# A minibinder against a PTS EIIA domain

Let's begin with a histidine. It sits on a loop of our target, a PTS EIIA type-2 domain-containing protein from a Planctomycetota bacterium, with an arginine and a lysine for company. Around it lie glycine-rich loops and a helix that mixes hydrophobic side chains with more arginines. Our binder has 64 residues. Every structure and binding effect here comes from computation, and none is an experimental finding.

The target: MKMLGFLSQDAIVTDMKSAAKEDAIKELIQVLVEQGQVSADDQDAILKAVLDREAIGSTGLGDGIAIPHVKDCAQVEGLTGAFGRSSSGIQFDAIDGKPVHLVFLILGGPNTTEEHIQVLRKLAALRMNTHFLRFLRNAEDHQGLVDTIQEMAGSVA

The starting binder: SRRRNLLLTYAAIYRLFRGDLGEEALRRDPVFQRAKAAYERYVAENTEASAEELVRRLYAYLAR

Co-folded model of the target and the binder:
Amino acid sequence: MKMLGFLSQDAIVTDMKSAAKEDAIKELIQVLVEQGQVSADDQDAILKAVLDREAIGSTGLGDGIAIPHVKDCAQVEGLTGAFGRSSSGIQFDAIDGKPVHLVFLILGGPNTTEEHIQVLRKLAALRMNTHFLRFLRNAEDHQGLVDTIQEMAGSVA
Amino acid sequence: SRRRNLLLTYAAIYRLFRGDLGEEALRRDPVFQRAKAAYERYVAENTEASAEELVRRLYAYLAR
Repeated sequence: MKMLGFLSQDAIVTDMKSAAKEDAIKELIQVLVEQGQVSADDQDAILKAVLDREAIGSTGLGDGIAIPHVKDCAQVEGLTGAFGRSSSGIQFDAIDGKPVHLVFLILGGPNTTEEHIQVLRKLAALRMNTHFLRFLRNAEDHQGLVDTIQEMAGSVA
Repeated sequence: SRRRNLLLTYAAIYRLFRGDLGEEALRRDPVFQRAKAAYERYVAENTEASAEELVRRLYAYLAR
């Protein structure tokens, strides 16, 4: 079952190890490989595609959230993605100059543009809802993150 | 500050959607419009500076 239309519960990292943007995106892609959603042979191509999108303009939205993503990713089918939380923070070139602590990675396969944009809208709206951002930051464990994300999905129209 | 936070929110959503939607679709996007409206309402209620002028400066900054 995919939360928000893209996120499996097994693709949630409770505390990420990376301290920089490229490493953080790579860490989340590796989770997708481990879960069988991305081929190990495709890791480098996907990482490059996400970083190419980041180069157009950082997806670090401020207030500790980033949503690195790529459309028309031939290496995946449908919407696939991962979420990670970092207690120590990640240098993500966010618009407010502060570290990122919540990272949503979204990979959109061919012919998923409309669904992908709807997901981006939902996640961008989190920047306007500090309540859910605070709950994600403060969730006690993996189940707490899952519960919070499911509640977000039910309240975001 | 609240003004700074609303401006950064507006800027973040502008930058995000410009990268994914292009300028035409961005202007009509409902999430973008909500962020824009929140900032413009706050400026209109709490400052003499024109909200339109501040938004125009933001667009110029983000276009670089």

The binder lays its first helix across this site, with its Asp20 meeting that histidine, the target's His69. In each trial a script changes the binder, and we compare the result with the best design so far, the baseline.

## R2E/L8R/D20E

Given R2E/L8R/D20E, the variant is expected to fall far short of the baseline in binding. No reliable pose emerges, so we have only the old contacts. The binder's Asp20 forms a salt bridge with the target's Arg53 and hydrogen bonds with His69 and, through backbone, Lys71. Glutamate keeps the charge but may reach too far. Binder Leu8 rests on target Ile95 and Asp96, while Arg2 has no lasting partner. We cannot single out a culprit.

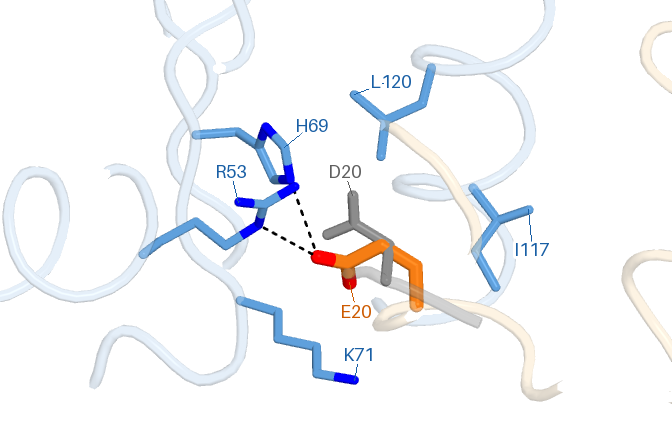
D20E, with the old side chain in gray, the new in orange, and target residues including Arg53, His69 and Lys71 in blue. Throughout, dashed lines are the polar contacts of just the one model drawn; the discussion ignores those that don't recur across predictions.

## R15L/D29E/V31Y

According to the prediction, R15L/D29E/V31Y makes the binder much worse at holding the target, and its position becomes uncertain. The binder's Arg15 donates a hydrogen bond to the backbone of target Ser58, which a leucine side chain cannot do. Binder Asp29 and Val31 both touch target Arg121, the aspartate through a salt bridge, and larger replacements may fit poorly there.

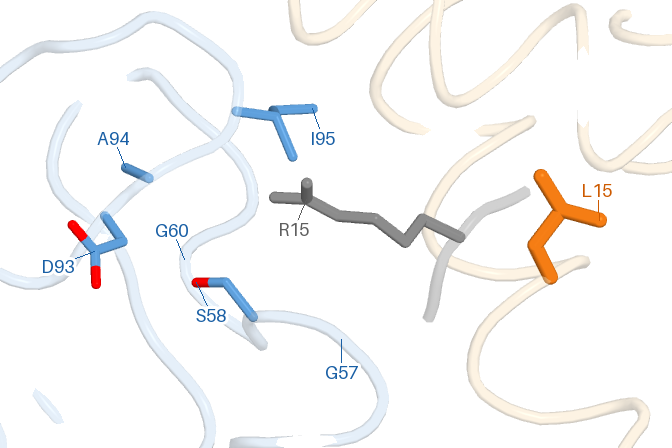
R15L beside the target's Gly57, Ser58, Gly60 and Ile95.

## G19A/R64Q

For predicted binding, G19A/R64Q is beneficial. Binder position 19 only grazes the target's Arg53 and Ile56, before and after, and position 64 has no steady partner. Elsewhere, binder Val31 gains target Ala124, while binder Leu16 loses target Thr59 and a backbone hydrogen bond to Arg53. Alanine favors a helix more than glycine does, so it may steady the first helix, though the changes are not separated. Both go into the baseline.

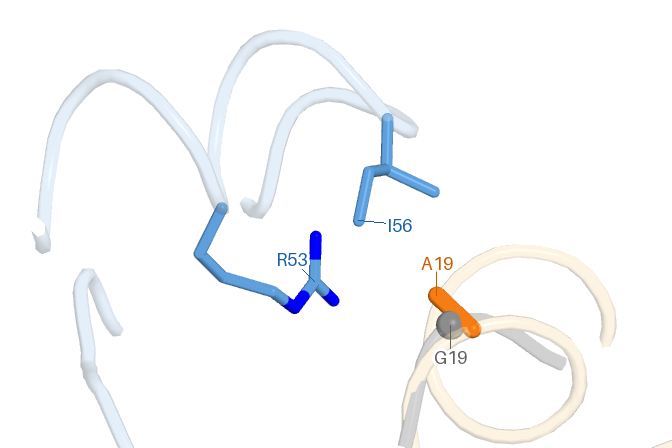
G19A near the target's Arg53 and Ile56.

## R4E/D29Y

There is reason to expect that R4E/D29Y makes binding much weaker. The variant finds no convincing placement. Tyrosine cannot keep the salt bridge from binder Asp29 to target Arg121. And where binder Arg4 brushes target Asp96, glutamate would bring like charges together. Either could matter.

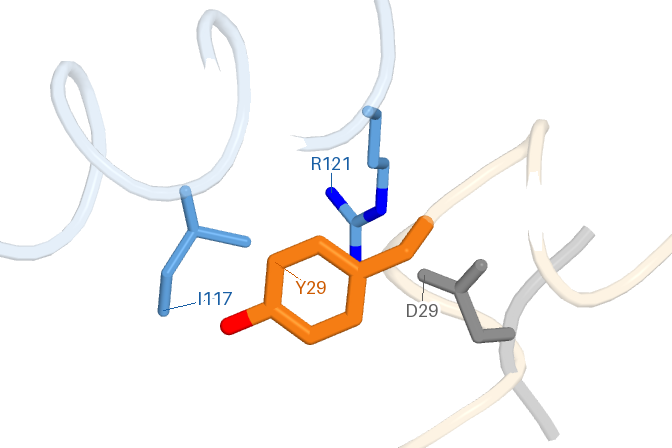
D29Y near the target's Ile117 and Arg121, with the variant laid onto the earlier design's pose.

## Q33M/A49E/V55I

The likely effect of Q33M/A49E/V55I is that binding gets stronger. None of these positions, in the binder's third and fourth helices, holds a contact with the target before or after. Yet binder Arg15 adds a hydrogen bond to the backbone of target Gly60, and binder Pro30 settles against target Arg121. The effect is presumably indirect, through the binder's own fold. We carry all three forward.

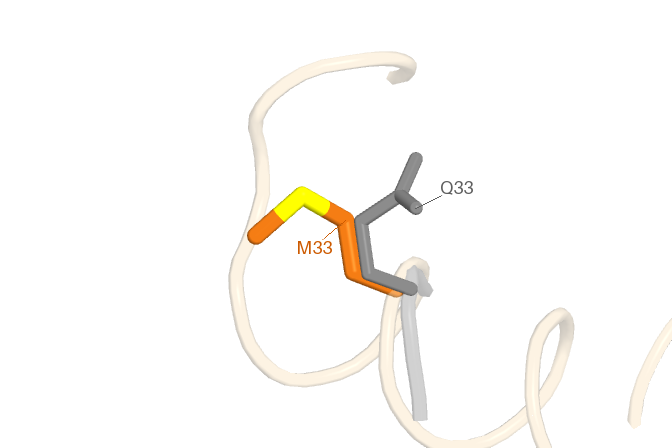
Q33M, with no target residue close enough to be drawn.

## R15L/L21I/Y59L

The computed verdict on R15L/L21I/Y59L is that it strongly destabilizes binding. There is no trustworthy pose. Replacing the binder's Arg15 now forfeits hydrogen bonds to the backbone of target Ser58 and Gly60. Binder Leu21 touches target Ile117, and binder Tyr59 has no steady contact. R15L has now appeared in two large setbacks, which is suggestive, although it never comes alone.

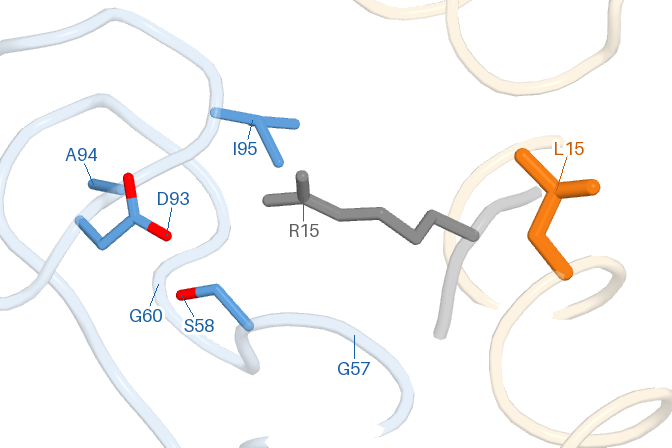
R15L with the target's Ser58, Gly60, Asp93 and Ile95.

## N5D

Given N5D, the variant is expected to roughly equal the baseline in binding. The binder's Asn5 hydrogen-bonds to the target's Arg127. You might expect aspartate to turn that into a salt bridge, but it hardly reaches the arginine. This hydrogen bond seems dispensable, and we keep the baseline.

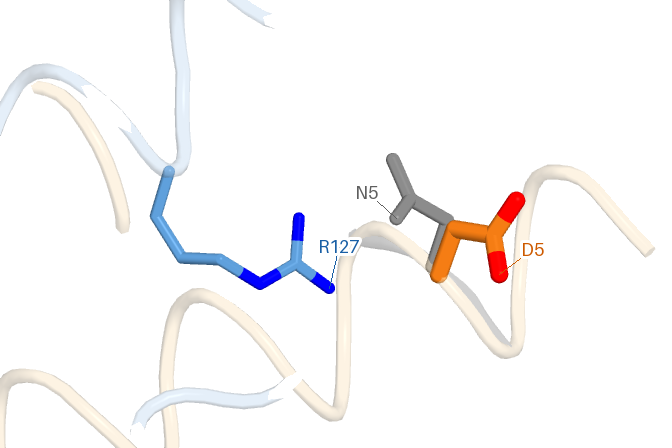
N5D beside the target's Arg127.

## L8F/T9S/L21V

According to the prediction, L8F/T9S/L21V leaves the binder far worse at holding the target, without a dependable pose. These look like conservative changes, but each alters a contact. Phenylalanine adds bulk against target Ile95 and Asp96. Serine keeps the hydroxyl that can bond to target Arg127 but drops a methyl group, and valine shortens the reach toward target Ile117. Small misfits may add up.

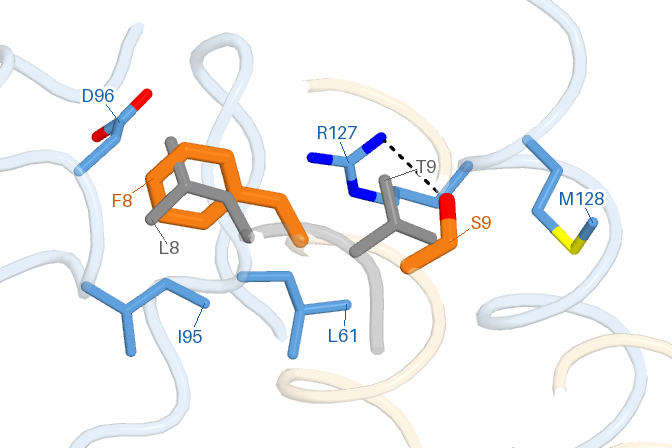
L8F and T9S near the target's Ile95, Asp96 and Arg127.

## A12N/I13T/Y59K

For modelled binding, A12N/I13T/Y59K is very harmful. The binder's Ala12 nestles against the target's Leu61 and Ile95. Asparagine gains a hydrogen bond to the Leu61 backbone but loses Ile95. Binder position 13 gives up its faint touch on target Ala124 and Met128, and position 59 still makes no contact.

Elsewhere, binder Arg4 gains salt bridges to target Asp63 and Asp96 but nears the like-charged Arg127, and binder Leu8, Thr9 and Arg15 each lose some packing. The new polar bonds apparently do not repay the poorer fit. We keep the baseline.

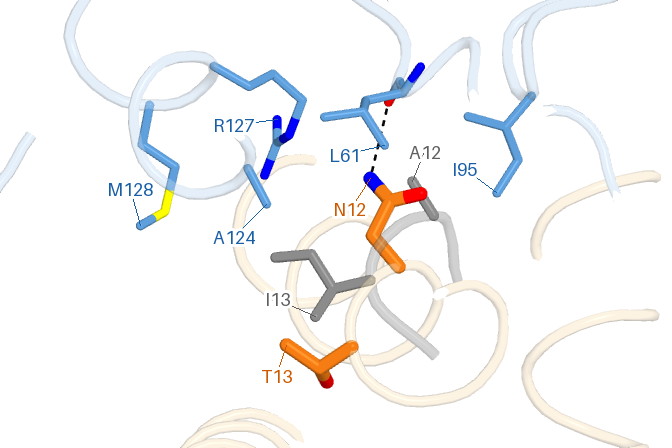
A12N and I13T with the target's Leu61, Ile95, Ala124 and Met128.

## I13M/D20Y/L21A

We have reason to expect much weaker binding with I13M/D20Y/L21A. No clear binding position survives. Tyrosine puts a large neutral ring where binder Asp20 pairs with target Arg53 and His69, which is my first suspect. But alanine also trims the side chain touching target Ile117, and methionine alters a marginal contact with target Ala124 and Met128.

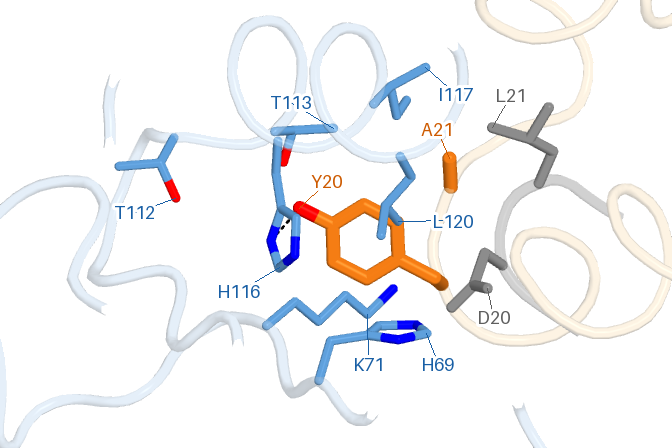
D20Y and L21A near the target's His69, Lys71, Ile117 and Leu120.

## L16K/D20E

The likely effect of L16K/D20E is that binding gets far weaker. Again the pose is unresolved. The binder's Leu16 lies against the target's Leu61 and Ile67, a hydrophobic patch with little to offer a lysine's charge. Glutamate again lengthens the acid facing target Arg53 and His69. Both are plausible causes.

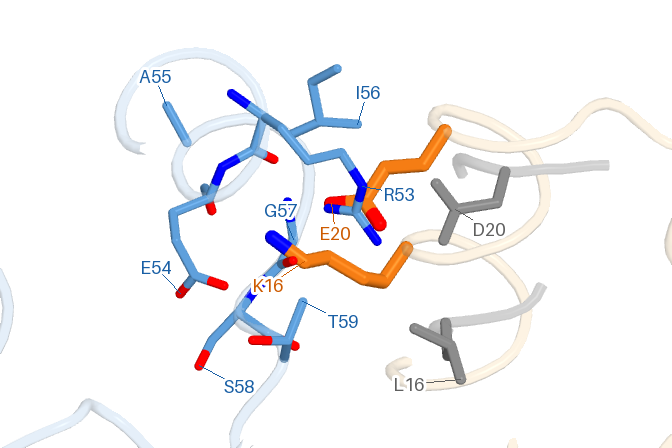
L16K and D20E near the target's Arg53 to Thr59, with the variant laid onto the earlier design's pose.

## A35L

The predicted verdict on A35L is that it strongly stabilizes binding. The binder's Ala35, in the third helix, touches the target's Met128, yet the leucine has no steady target contact at all.

Look at what moves around it. Binder Leu58 and Tyr59, in the fourth helix, now meet target Met128, and binder Ala11 reaches target Ile95. Binder Asp29 and Pro30 let go of target Arg121, salt bridge included. The larger side chain probably rearranges the binder's helices so that the fourth lies against the target. This is our new baseline.

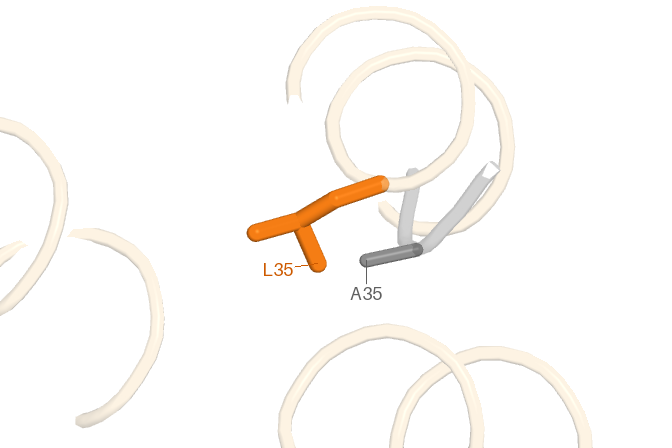
A35L, with the old binder laid onto the new pose and no target residue close enough to be drawn.

## L8V/T9E/A19N

Given L8V/T9E/A19N, we expect the variant to fall short of the baseline in binding. Valine loses target Asp96 and only skims Ile95. Glutamate turns binder Thr9's hydrogen bond with target Arg127 into a salt bridge, but also sits near the negative Asp63 of the target. Asparagine keeps the contact with target Ile56. Binder Asn5 and Ala11 lose their contacts too. Thinner packing and charge repulsion may outweigh the new bridge.

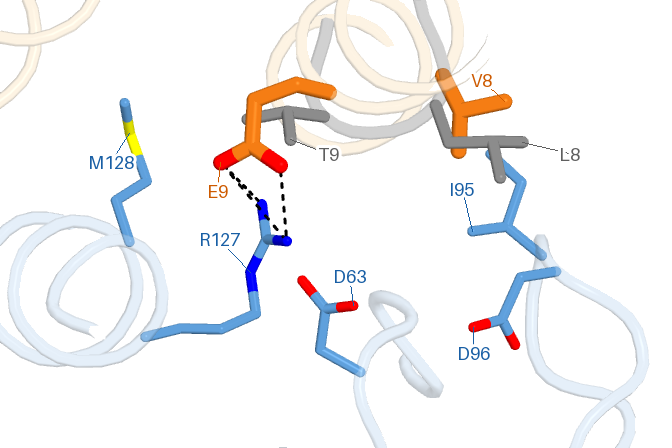
T9E and L8V with the target's Asp63, Ile95, Asp96 and Arg127.

## L8W/F17T/Y61W

The prediction is that L8W/F17T/Y61W makes the binder much worse at holding the target. Tryptophan at binder position 8 still covers target Ile95 and Asp96. Threonine, however, loses the contacts of binder Phe17 with target Leu120 and Arg121. At binder position 61, close packing and a backbone hydrogen bond with target Arg121 dwindle to a light touch. Binder Thr9, Ala11 and Asp20 also shed contacts. Losing the grip on the target's helix is a likely contributor.

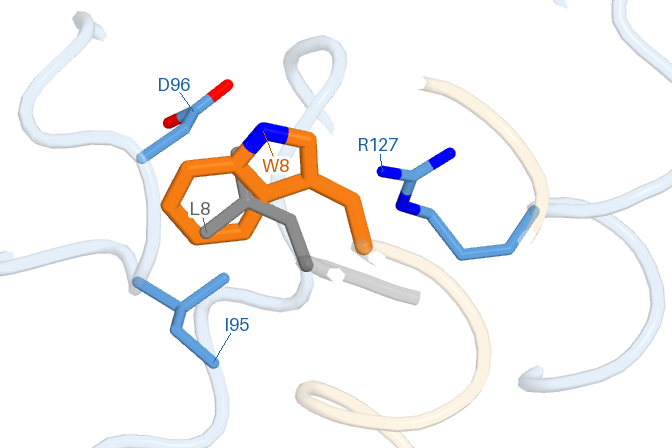
L8W beside the target's Ile95, Asp96 and Arg127.

## F17N/D20S

For computed binding, F17N/D20S is severely harmful, and no credible pose remains. Asparagine removes the binder's ring from target Leu120 and Arg121, while serine removes the charge that pairs with target Arg53. A hydrophobic anchor and a polar one go together, so we cannot divide the blame.

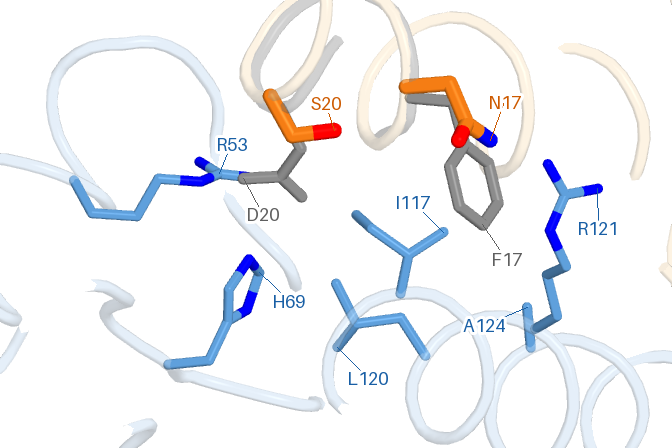
D20S and F17N near the target's Arg53, His69, Leu120 and Arg121, with the variant laid onto the earlier design's pose.

## L21Q/Q64E

There is reason to expect that L21Q/Q64E makes binding neither stronger nor weaker. Binder position 21 loses target Ile117. At the binder's C-terminus, Glu64 forms a salt bridge with target Arg121, where Gln64 had rested on that arginine and made a backbone hydrogen bond with target Gln118. Binder Arg15 and Leu16 gain hydrogen bonds to target Asp93 and Arg53, respectively, while binder Tyr61 loses its bond to Arg121. The trades may cancel, and the baseline stays.

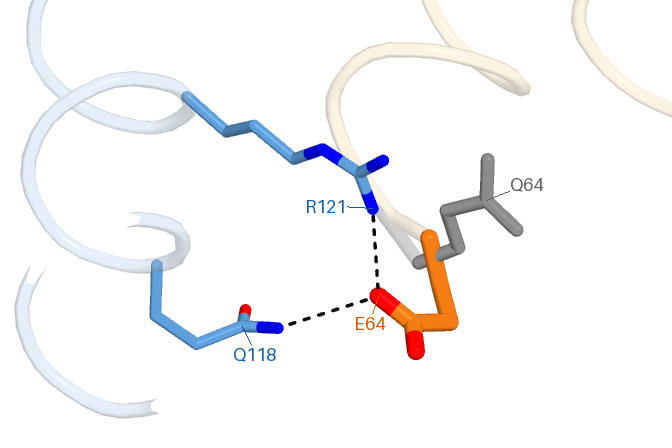
Q64E with the target's Gln118 and Arg121.

## L21W/L58M

The likely effect of L21W/L58M is that binding stays about the same. Tryptophan still touches target Ile117, and methionine still touches target Met128. A backbone hydrogen bond with target Arg121 passes from binder Tyr61 to Gln64, and binder Leu16 gains one with target Arg53. Both positions seem to have room for other nonpolar shapes. We keep the baseline.

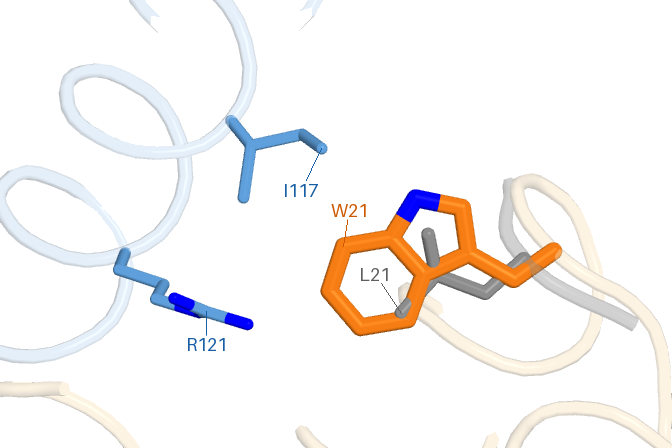
L21W beside the target's Ile117 and Arg121.

## A12L/L16W/Q64H

The modelled verdict on A12L/L16W/Q64H is a large destabilization of binding. The binder has no settled position. Its Ala12 fits against target Leu61 and Ile95, and its Leu16, one turn along, against target Ile67. Enlarging both probably overfills the space, although histidine could also disturb the binder's terminal contacts with target Gln118 and Arg121.

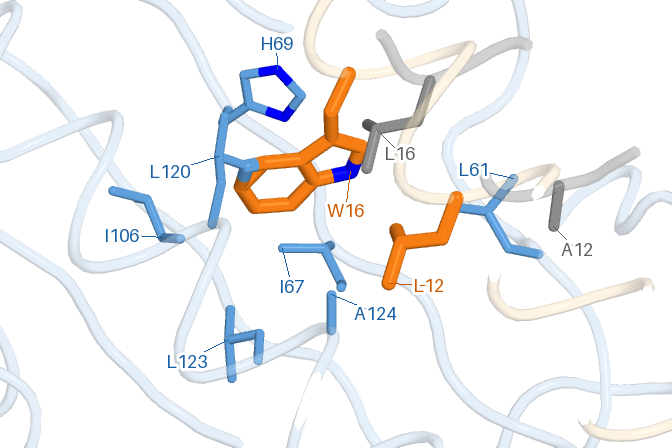
L16W and A12L among the target's Leu61, Ile67, His69 and Leu120.

## What this target wants

The best design is the baseline reached with A35L. It carries G19A/Q33M/A35L/A49E/V55I/R64Q, has a confidently modelled interface, and is predicted to bind far better than the start.

Its sequence: SRRRNLLLTYAAIYRLFRADLGEEALRRDPVFMRLKAAYERYVAENTEESAEELIRRLYAYLAQ

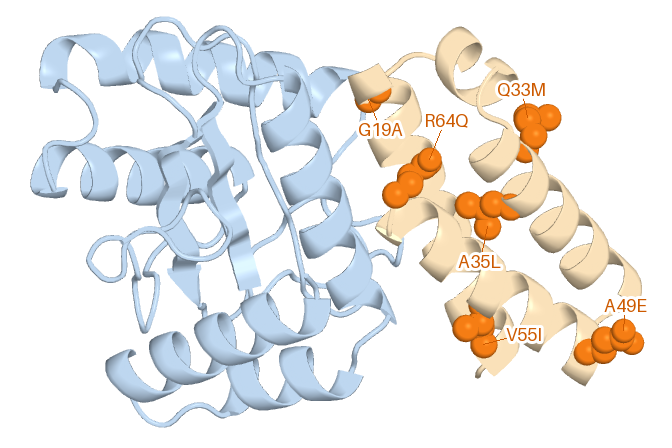
The final complex, with the target in pale blue, the binder in pale orange, and side chains that differ from the start as orange spheres.

The predictions favor keeping the face of the binder's first helix intact, though most of that evidence comes from combined changes. That means a short acid, Asp20, for target Arg53 and His69, and a hydrogen-bond donor, Arg15, for the backbone of target Ser58 and Gly60. It means a small Ala12 and medium-sized Leu8 and Leu16 over the target's Leu61, Ile67 and Ile95. Binder Phe17 supplies a ring for target Leu120 and Arg121, and Thr9 a neutral partner for target Arg127. Binder positions 5, 21 and 58 look more forgiving.

They also favor leucine at binder position 35, which appears to bring in the fourth helix. There, binder Leu58 and Tyr59 cover target Met128, Tyr61 meets target Arg121, and Leu62 covers target Ala124 and Ala125.

What they disfavor is crowding the central hydrophobic patch, putting polar groups into it, or replacing the charged anchors. An added salt bridge is no guarantee of progress, and every predicted gain here comes from changes at the edge of the interface or behind it.